# Side-chain swaps in a minibinder designed against a viral endolysin

The target is an endolysin from Prokaryotic dsDNA virus sp., possibly a single domain of the protein.

Target sequence: MFRLSNRSLQRLKGVNQVLVDITILAIEKTKIDFGVTTGVRTIQRQQELVQQGKSQTMNSYHLLQDDMTSWAVDLVAYVNGEVCWEVNVYDDIADAMKEASQQVDRKNFRLRWGGAWSVPDIANWDKSMEEAQMSYIDYKRKLKQRPFFDGPHFELNK

The binder is a helical miniprotein of 66 residues.

Starting sequence: DLSDLSFEELPEAWSEKYKQFDRFFKKEFFEGEPDPEEYEELVKTLDPHELDMFLDMQEFMKDEAD

Backbone model:
């Protein structure tokens, strides 16, 4: 049974309560320990990313939305007490986030995951999140487009 | 088949890229060995999404070192 650290809990401040509730429930269900790296991003940081050509938009879900909350959270995996960047462990975290999203009041929000952008709401995906990623890669390949992976990233959408 | 090779190779390639970022930032923030030339060389190889992840990891690793 894993628990969010105090730093992770602090990083959830300012994040939409639906996403917070999903994340807190997910840490109880996950097979892979994780922590919160980013919740709210400052507008100054977003401007840096855009100016450096590293983000295409000032419309990041990590910025405060109309309800004055961030609609995004980034989660990092821990394996044996160490940060882990193996893509496949992020599938396991996403499985826990999916399961949690099915058990909280989502208030009509959809949940998207950065490892499978082709799935509009992972709460309605009926297979593993590894299969969702496989489906996303296949979808992009059929379109002759390069997929991108942001496994830590989860965001709400309406 | 392109679908089989692309699927198997792509996640491993992403994993290796992110581990490269992790090793680089550990050297800089935990070992006190910044390398601006390697930073610039690494950034040149990144597409916009990889670079976004790289910069988020930089901020996270710097914060964890404090």
């Amino acid at each position: 049974m894993f628990r969010l650290s105090n730093r992770s809990l602090q990083r959830l401040k300012g994040v939409n309560q639906v996403l917070v509730d999903i994340t807190i429930l997910a840490i109880e269900k996950t097979k892979i320990d994780f922590g919160v790296t980013t919740g709210v991003r400052t507008i100054q940081r977003q401007q840096e990313l855009v100016q450096q050509g590293k983000s295409q938009t000032m419309n990041s879900y990590h910025l405060l939305q109309d309800d004055m909350t961030s609609w995004a959270v980034d989660l990092v995996a821990y394996v044996n007490g160490e940060v882990c960047w193996e893509v496949n462990v992020y599938d396991d975290i996403a499985d826990a986030m999916k399961e949690a999203s099915q058990q909280v009041d989502r208030k009509n929000f959809r949940l998207r995951w950065g490892g499978a952008w082709s799935v509009p709401d992972i709460a309605n995906w009926d297979k593993s999140m590894e299969e969702a990623q496989m489906s996303y890669i296949d979808y992009k390949r059929k379109l002759k487009q390069r997929p991108f992976f942001d496994g830590p990233h989860f965001e709400l959408n309406k | 088949d392109l679908s089989d090779l692309s699927f198997e190779e792509l996640p491993e390639a992403w994993s290796e890229k992110y581990k490269q970022f992790d090793r680089f930032f550990k050297k800089e923030f935990f070992e006190g060995e910044p390398d601006p030339e390697e930073y610039e060389e690494l950034v040149k190889t990144l597409d916009p999404h990889e670079l976004d992840m790289f910069l988020d990891m930089q901020e996270f690793m710097k914060d964890e070192a404090d």

The target site combines nonpolar side chains, including W85, V87, I137, F148 and F149, with charged ones, including R45, D74, E86, R141 and D150. The binder meets it mainly through helices 1 and 3. All structures and binding effects described here are computed, and none has been tested experimentally.

Each round alters the parent sequence, meaning the best design so far. Target residues are labelled as such, and all others belong to the binder.

## Round 1: H49A and F60Q

H49A and F60Q replace two rings in helix 3: H49 rests on target F148, and F60 on target R11, T37 and V76. Predicted binding is severely impaired, and the parent sequence stays. The variant cannot be placed reliably on the target. Lost ring packing is a plausible cause, though the two effects cannot be separated.

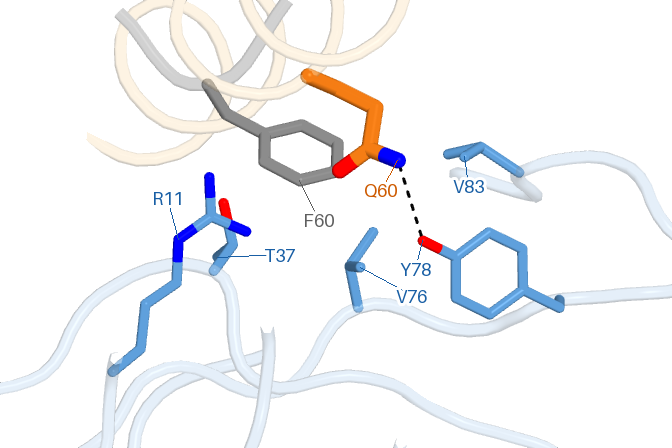
F60Q beside target R11, T37 and V76, with the old side chain gray, the new one orange and target residues blue. These views use one predicted model apiece and draw its polar contacts as dashes; the text goes by what most predictions agree on, which may be fewer bonds.

## Round 2: P11N

P11N replaces a helix 1 proline that touches target I137. Evaluated in the model, the swap helps binding and is carried forward. N11 lies against target V87, the L2 backbone gains a hydrogen bond to target R141, and F7 reaches target E130 and Q133, while L10 leaves target P147. Removing proline may let this end of the binder settle more favorably.

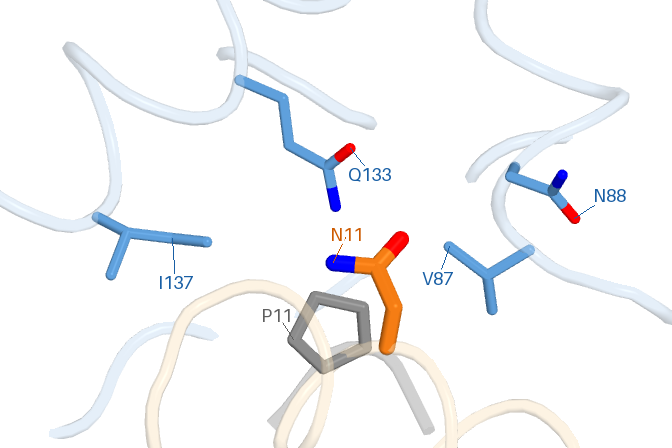
P11N with target V87, N88, Q133 and I137.

## Round 3: F7L and K19R

F7L and K19R alter helix 1, where F7 covers target E130, Q133, M134 and I137, and K19 pairs with target E86. With both in place, the binder is expected to bind less well, and neither is kept. R19 retains the salt bridge without the packing, and L7 touches only target M134. The shrunken contact at position 7 may contribute.

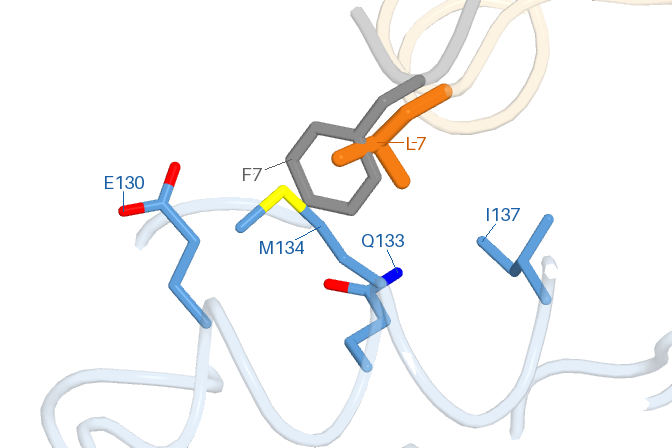
F7L with target E130, Q133, M134 and I137.

## Round 4: H49D and M57I

H49D and M57I change helix 3 residues that lie against target F148 and W85, respectively. If both are applied, predicted binding stays about flat, so the parent sequence stands. Each new side chain keeps its predecessor's partner, which suggests some tolerance at both positions.

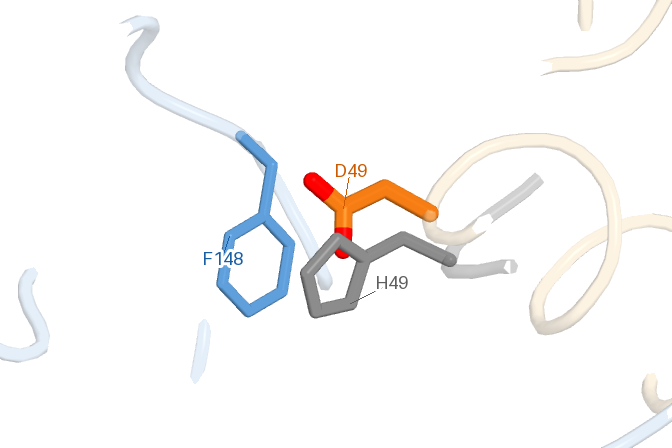
H49D beside target F148.

## Round 5: F7Y and D56K

F7Y adds a hydroxyl to the ring lying on target M134 and I137. D56K reverses a helix 3 charge that pairs with target R41 but sits near the acidic target D74. Per the model, binding moves upward, and both swaps join the parent sequence.

Y7 hydrogen-bonds to target D138, and K56 forms salt bridges with target D74 and D150. Turning repulsion into attraction is a likely benefit, although neither swap is tested alone.

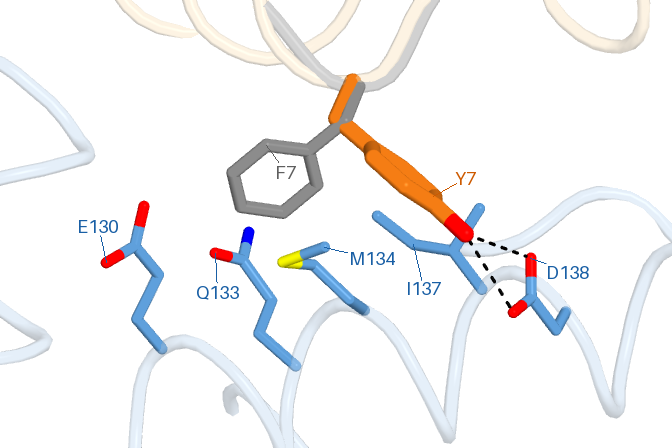
F7Y with target M134, I137 and D138.

## Round 6: L55P and E59R

L55P and E59R fall in helix 3, where L55 touches target K54 and E59 forms a salt bridge with target R45. The variant's predicted binding is greatly impaired, and it is dropped. P55 still meets the target, but R59 finds no lasting partner, and salt bridges to target R146 and R7 also disappear. Proline probably strains the helix, while arginine brings positive charge toward a basic residue.

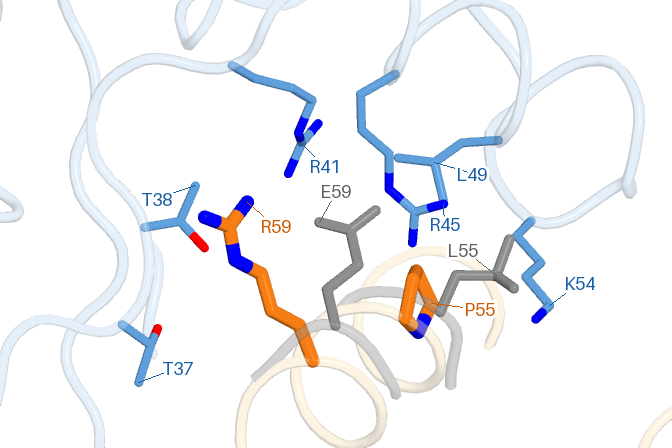
L55P and E59R with target R41, R45, L49 and K54.

## Round 7: S3L

S3L changes an N-terminal loop residue whose backbone hydrogen-bonds to target R141. In the model, it neither helps nor hurts binding appreciably, and it is not retained. L3 keeps that bond and adds packing against the same arginine, so the side chain here seems to matter little.

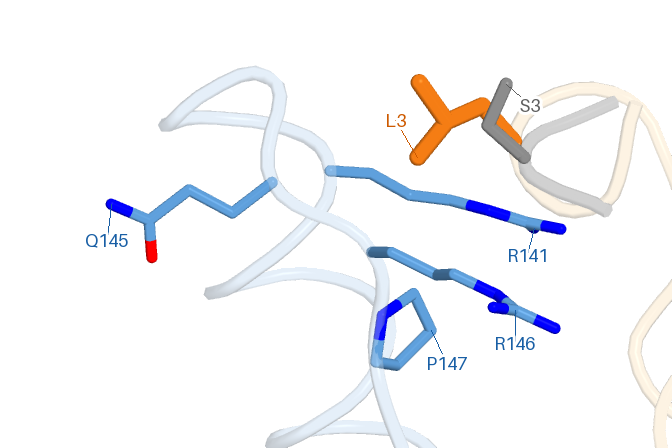
S3L with target R141, Q145, R146 and P147.

## Round 8: L10F

L10F enlarges a helix 1 residue that contacts target I137. With it in place, the binder is predicted to bind far worse, and leucine stays. F10 also reaches target P147 and F149, but L2, S3 and L5 lose their backbone hydrogen bonds to target R141. The ring apparently gains its contacts by displacing the neighboring loop.

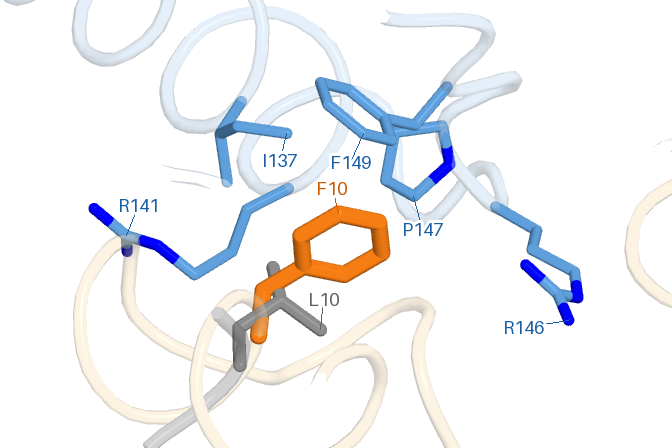
L10F with target I137, R141, P147 and F149.

## Round 9: Y7L and L51M

Y7L removes the ring that meets target M134, I137 and D138, and L51M changes a helix 3 contact with target K54. When both are applied, computed binding goes down, and the parent sequence is unchanged. L7 touches target Q133 and M134 only, and M51 has no stable partner. As in round 3, leucine at position 7 misses target I137, which may account for part of the decline.

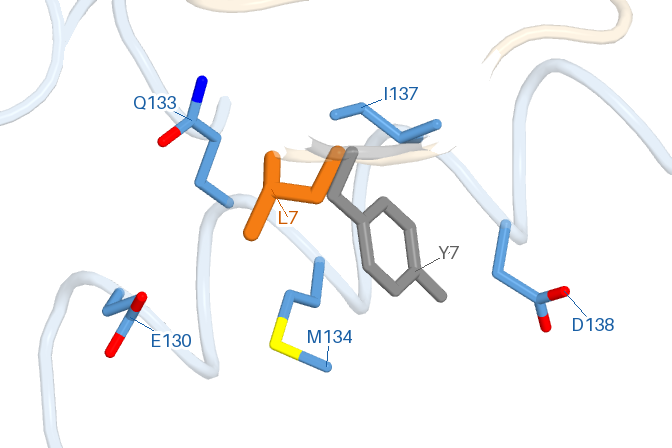
Y7L with target Q133, M134, I137 and D138.

## Round 10: Y7V and L55Q

Y7V replaces the same tyrosine, and L55Q replaces a leucine resting on target K54. Modelled binding moves neither up nor down to any clear degree, and the swaps are set aside. V7 loses target D138 but holds target M134 and I137, while Q55 meets target L49 and K54. Nonpolar contact at position 7 may matter more than the hydrogen bond, though a new salt bridge from D52 to target R41 could be compensating.

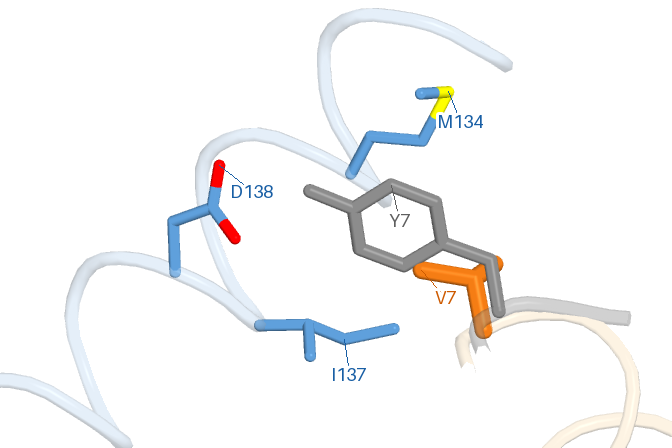
Y7V with target M134, I137 and D138.

## Round 11: W14R and M61Y

W14R replaces a helix 1 tryptophan lying across target V87, I137 and P147 to F149. M61Y changes a helix 3 residue with no lasting target contact. Predicted binding is improved, and both swaps are adopted.

R14 keeps target V87 and F149 and hydrogen-bonds to target Q133, while Y61 settles against target W85. Y7 shifts its hydrogen bond from target D138 to Q133. Arginine's long stem and polar tip may suit this mixed surface, but the new aromatic contact could equally supply the gain.

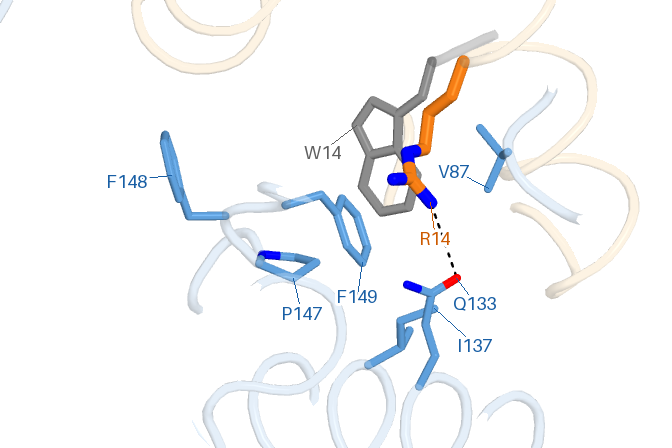
W14R with target V87, Q133, I137 and F149.

## Round 12: Y61K and E64Q

Y61K replaces the ring on target W85, and E64Q neutralizes the partner of target R7. On evaluation, the pair sharply hurts predicted binding and is discarded. Neither new residue holds the target steadily, and D22 loses its hydrogen bond to target W85. Removing ring packing and a salt bridge together probably loosens this end of helix 3.

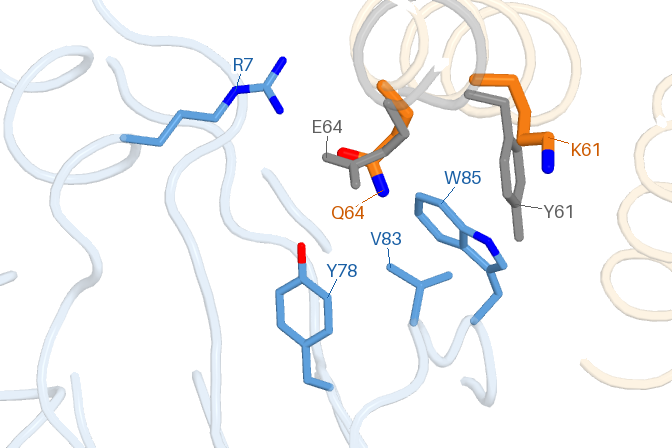
Y61K and E64Q with target R7, Y78, V83 and W85.

## Round 13: F60H

F60H alters a ring that now sits on target T37, V76, V83 and W85. With histidine in place, the binder is expected to bind worse, so phenylalanine remains. H60 keeps target V83 and W85 but loses the other two. This largely nonpolar patch appears to prefer a hydrophobic ring, consistent with round 1.

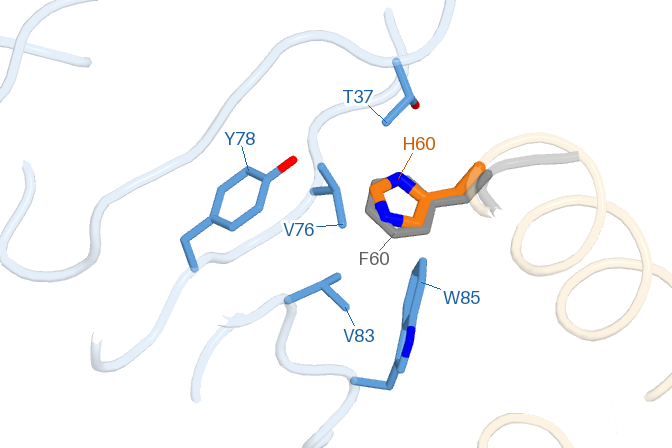
F60H with target T37, V76, V83 and W85.

## Round 14: L2F and M57I

L2F changes a loop residue held to target R141 through its backbone, and M57I revisits a contact with target W85. If both are applied, predicted binding goes up, and both enter the parent sequence.

F2 keeps the backbone bond and lays its ring against target I137, R141 and P147, while I57 stays on target W85. F2 is the likelier source of the gain, since M57I was part of a neutral pair in round 4, but no variant isolates it.

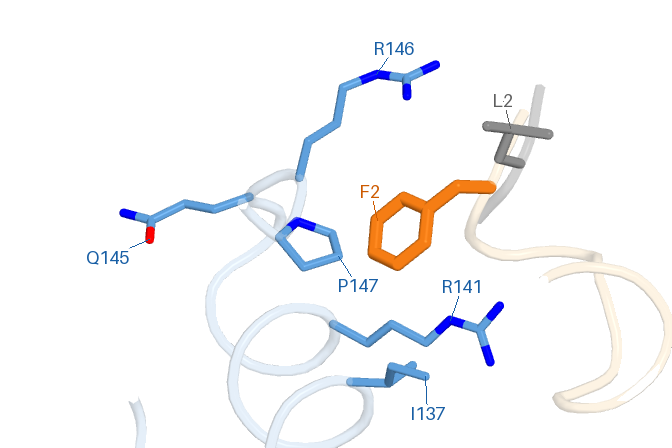
L2F with target I137, R141 and P147.

## Round 15: D47E and H49D

D47E lengthens a loop residue paired with target R146, and H49D replaces a ring on target F148 and F149. Per the model, binding holds roughly level, and neither swap is kept. E47 touches the arginine without a salt bridge, whereas D49 keeps its packing and hydrogen-bonds to the backbone of target F149. The loss and gain may offset each other.

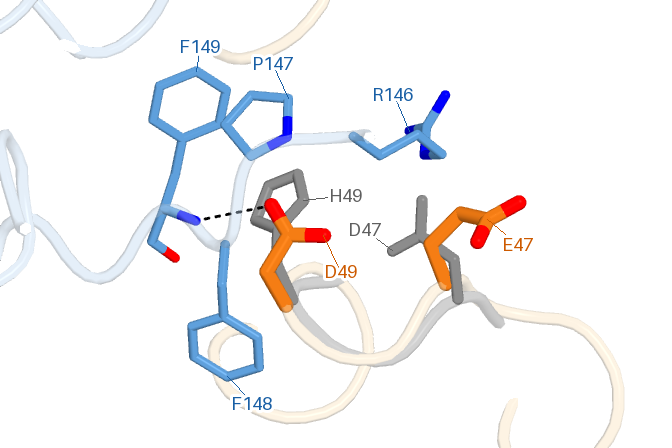
D47E and H49D with target R146, F148 and F149.

## Round 16: Y18K and D52F

Y18K replaces a helix 1 ring on target W85 and V87. D52F replaces a helix 3 acid that touches target F148 near target D150. Computed binding is heavily impaired, and the variant is rejected. No dependable bound arrangement emerges, so contacts cannot show whether the lost ring or the added bulk is responsible.

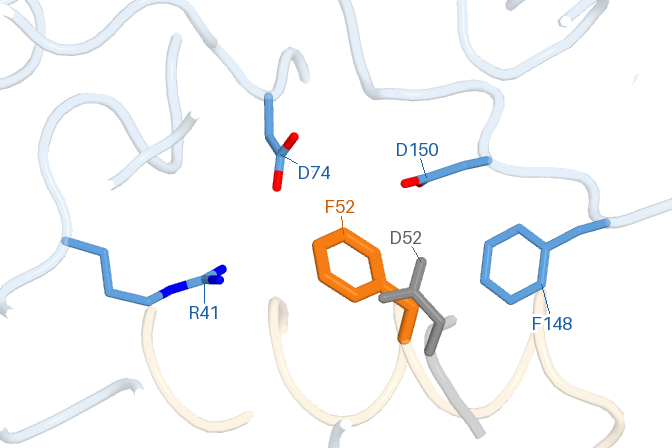
D52F, overlaid on the earlier design's pose, with target R41, D74, F148 and D150.

## Round 17: Y18L and Y61K

Y18L again removes the ring on target W85 and V87, and Y61K replaces a tyrosine that now only grazes target V83. In the model, the pair hurts binding badly and is not carried forward. The binder's placement is uncertain. Position 18 may need an aromatic ring, but Y61K also features in the steep decline of round 12.

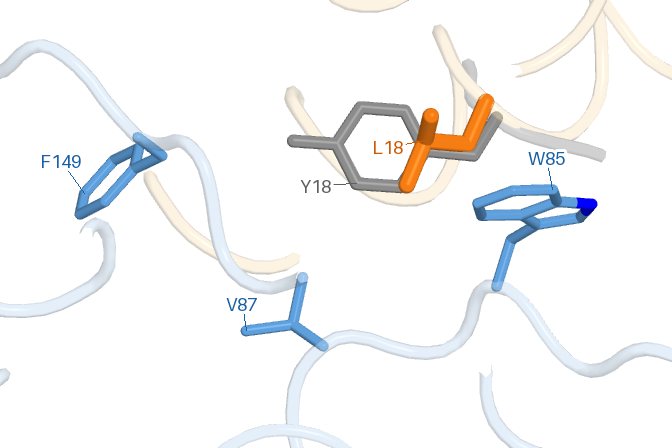
Y18L with target W85, V87 and F149.

## Round 18: L10R and K26R

L10R and K26R alter helix 1, where L10 contacts target I137 and F149, and K26 brushes target E82. With both in place, the binder is predicted to bind far worse, and the parent sequence stays. R26 gains a salt bridge to target E82, but R10 sits near target R141, which loses its hydrogen bonds to the F2 and L5 backbones. As in round 8, a larger residue seems to dislodge the loop, here with charge repulsion added.

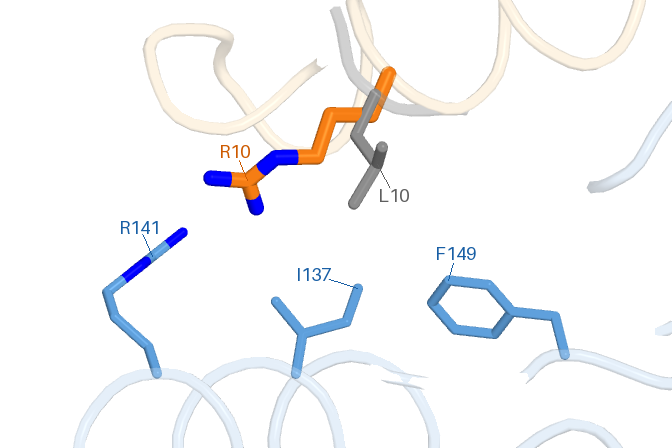
L10R with target I137, R141 and F149.

## Round 19: F2E and S3L

F2E replaces the ring on target I137, R141 and P147, and S3L changes a residue now in marginal contact with target R141. When both are applied, predicted binding goes down, and neither is kept. E2 retains the backbone bond and pairs with target R146, while L3 only skims the surface. Because S3L alone was neutral earlier, the salt bridge probably fails to repay the lost ring packing.

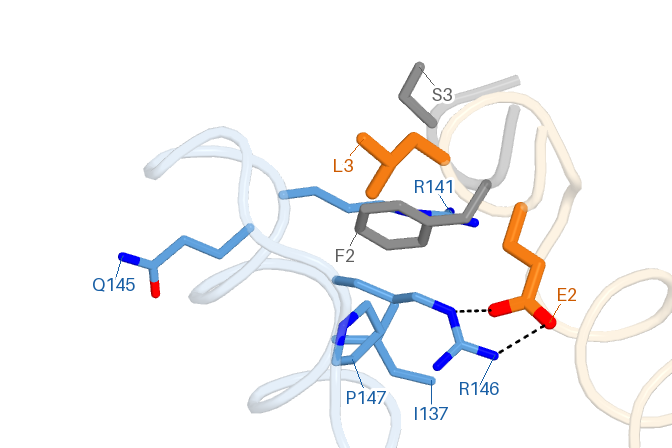
F2E and S3L with target I137, R141, R146 and P147.

## The final design and what the predictions favor

The best design comes from round 14 and carries L2F, F7Y, P11N, W14R, D56K, M57I and M61Y. Its modelled interface is confident, and its predicted binding is far better than that of the starting design.

Final sequence: DFSDLSYEELNEARSEKYKQFDRFFKKEFFEGEPDPEEYEELVKTLDPHELDMFLKIQEFYKDEAD

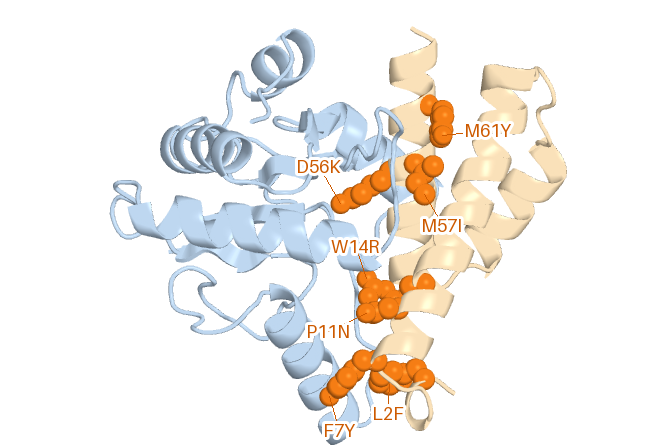
The final complex, with the target pale blue, the binder pale orange and side chains that differ from the start as orange spheres.

Around target I137 and R141, the predictions favor an aromatic ring at binder position 2, leucine at 10, and a residue at 7 that reaches target I137, as tyrosine, phenylalanine and valine do. The loop backbone should stay within hydrogen-bonding reach of target R141. Around target W85 and V87, they favor asparagine over proline at 11 and tyrosine at 18, with R14 and Y61 supported as a pair.

Along helix 3, they favor phenylalanine at 60 and complementary charges: lysine at 56 facing target D74 and D150, and acids at 59 and 64 facing target R45 and R7. These charge preferences rest on paired swaps. Positions 3, 47, 49 and 57 tolerate some change.

The predictions argue against extra bulk or positive charge at 10, leucine at 7, proline within helix 3, and polar or charged replacements for the rings at 2, 18, 60 and 61. A new contact tends to help only when the surrounding interface stays largely in place.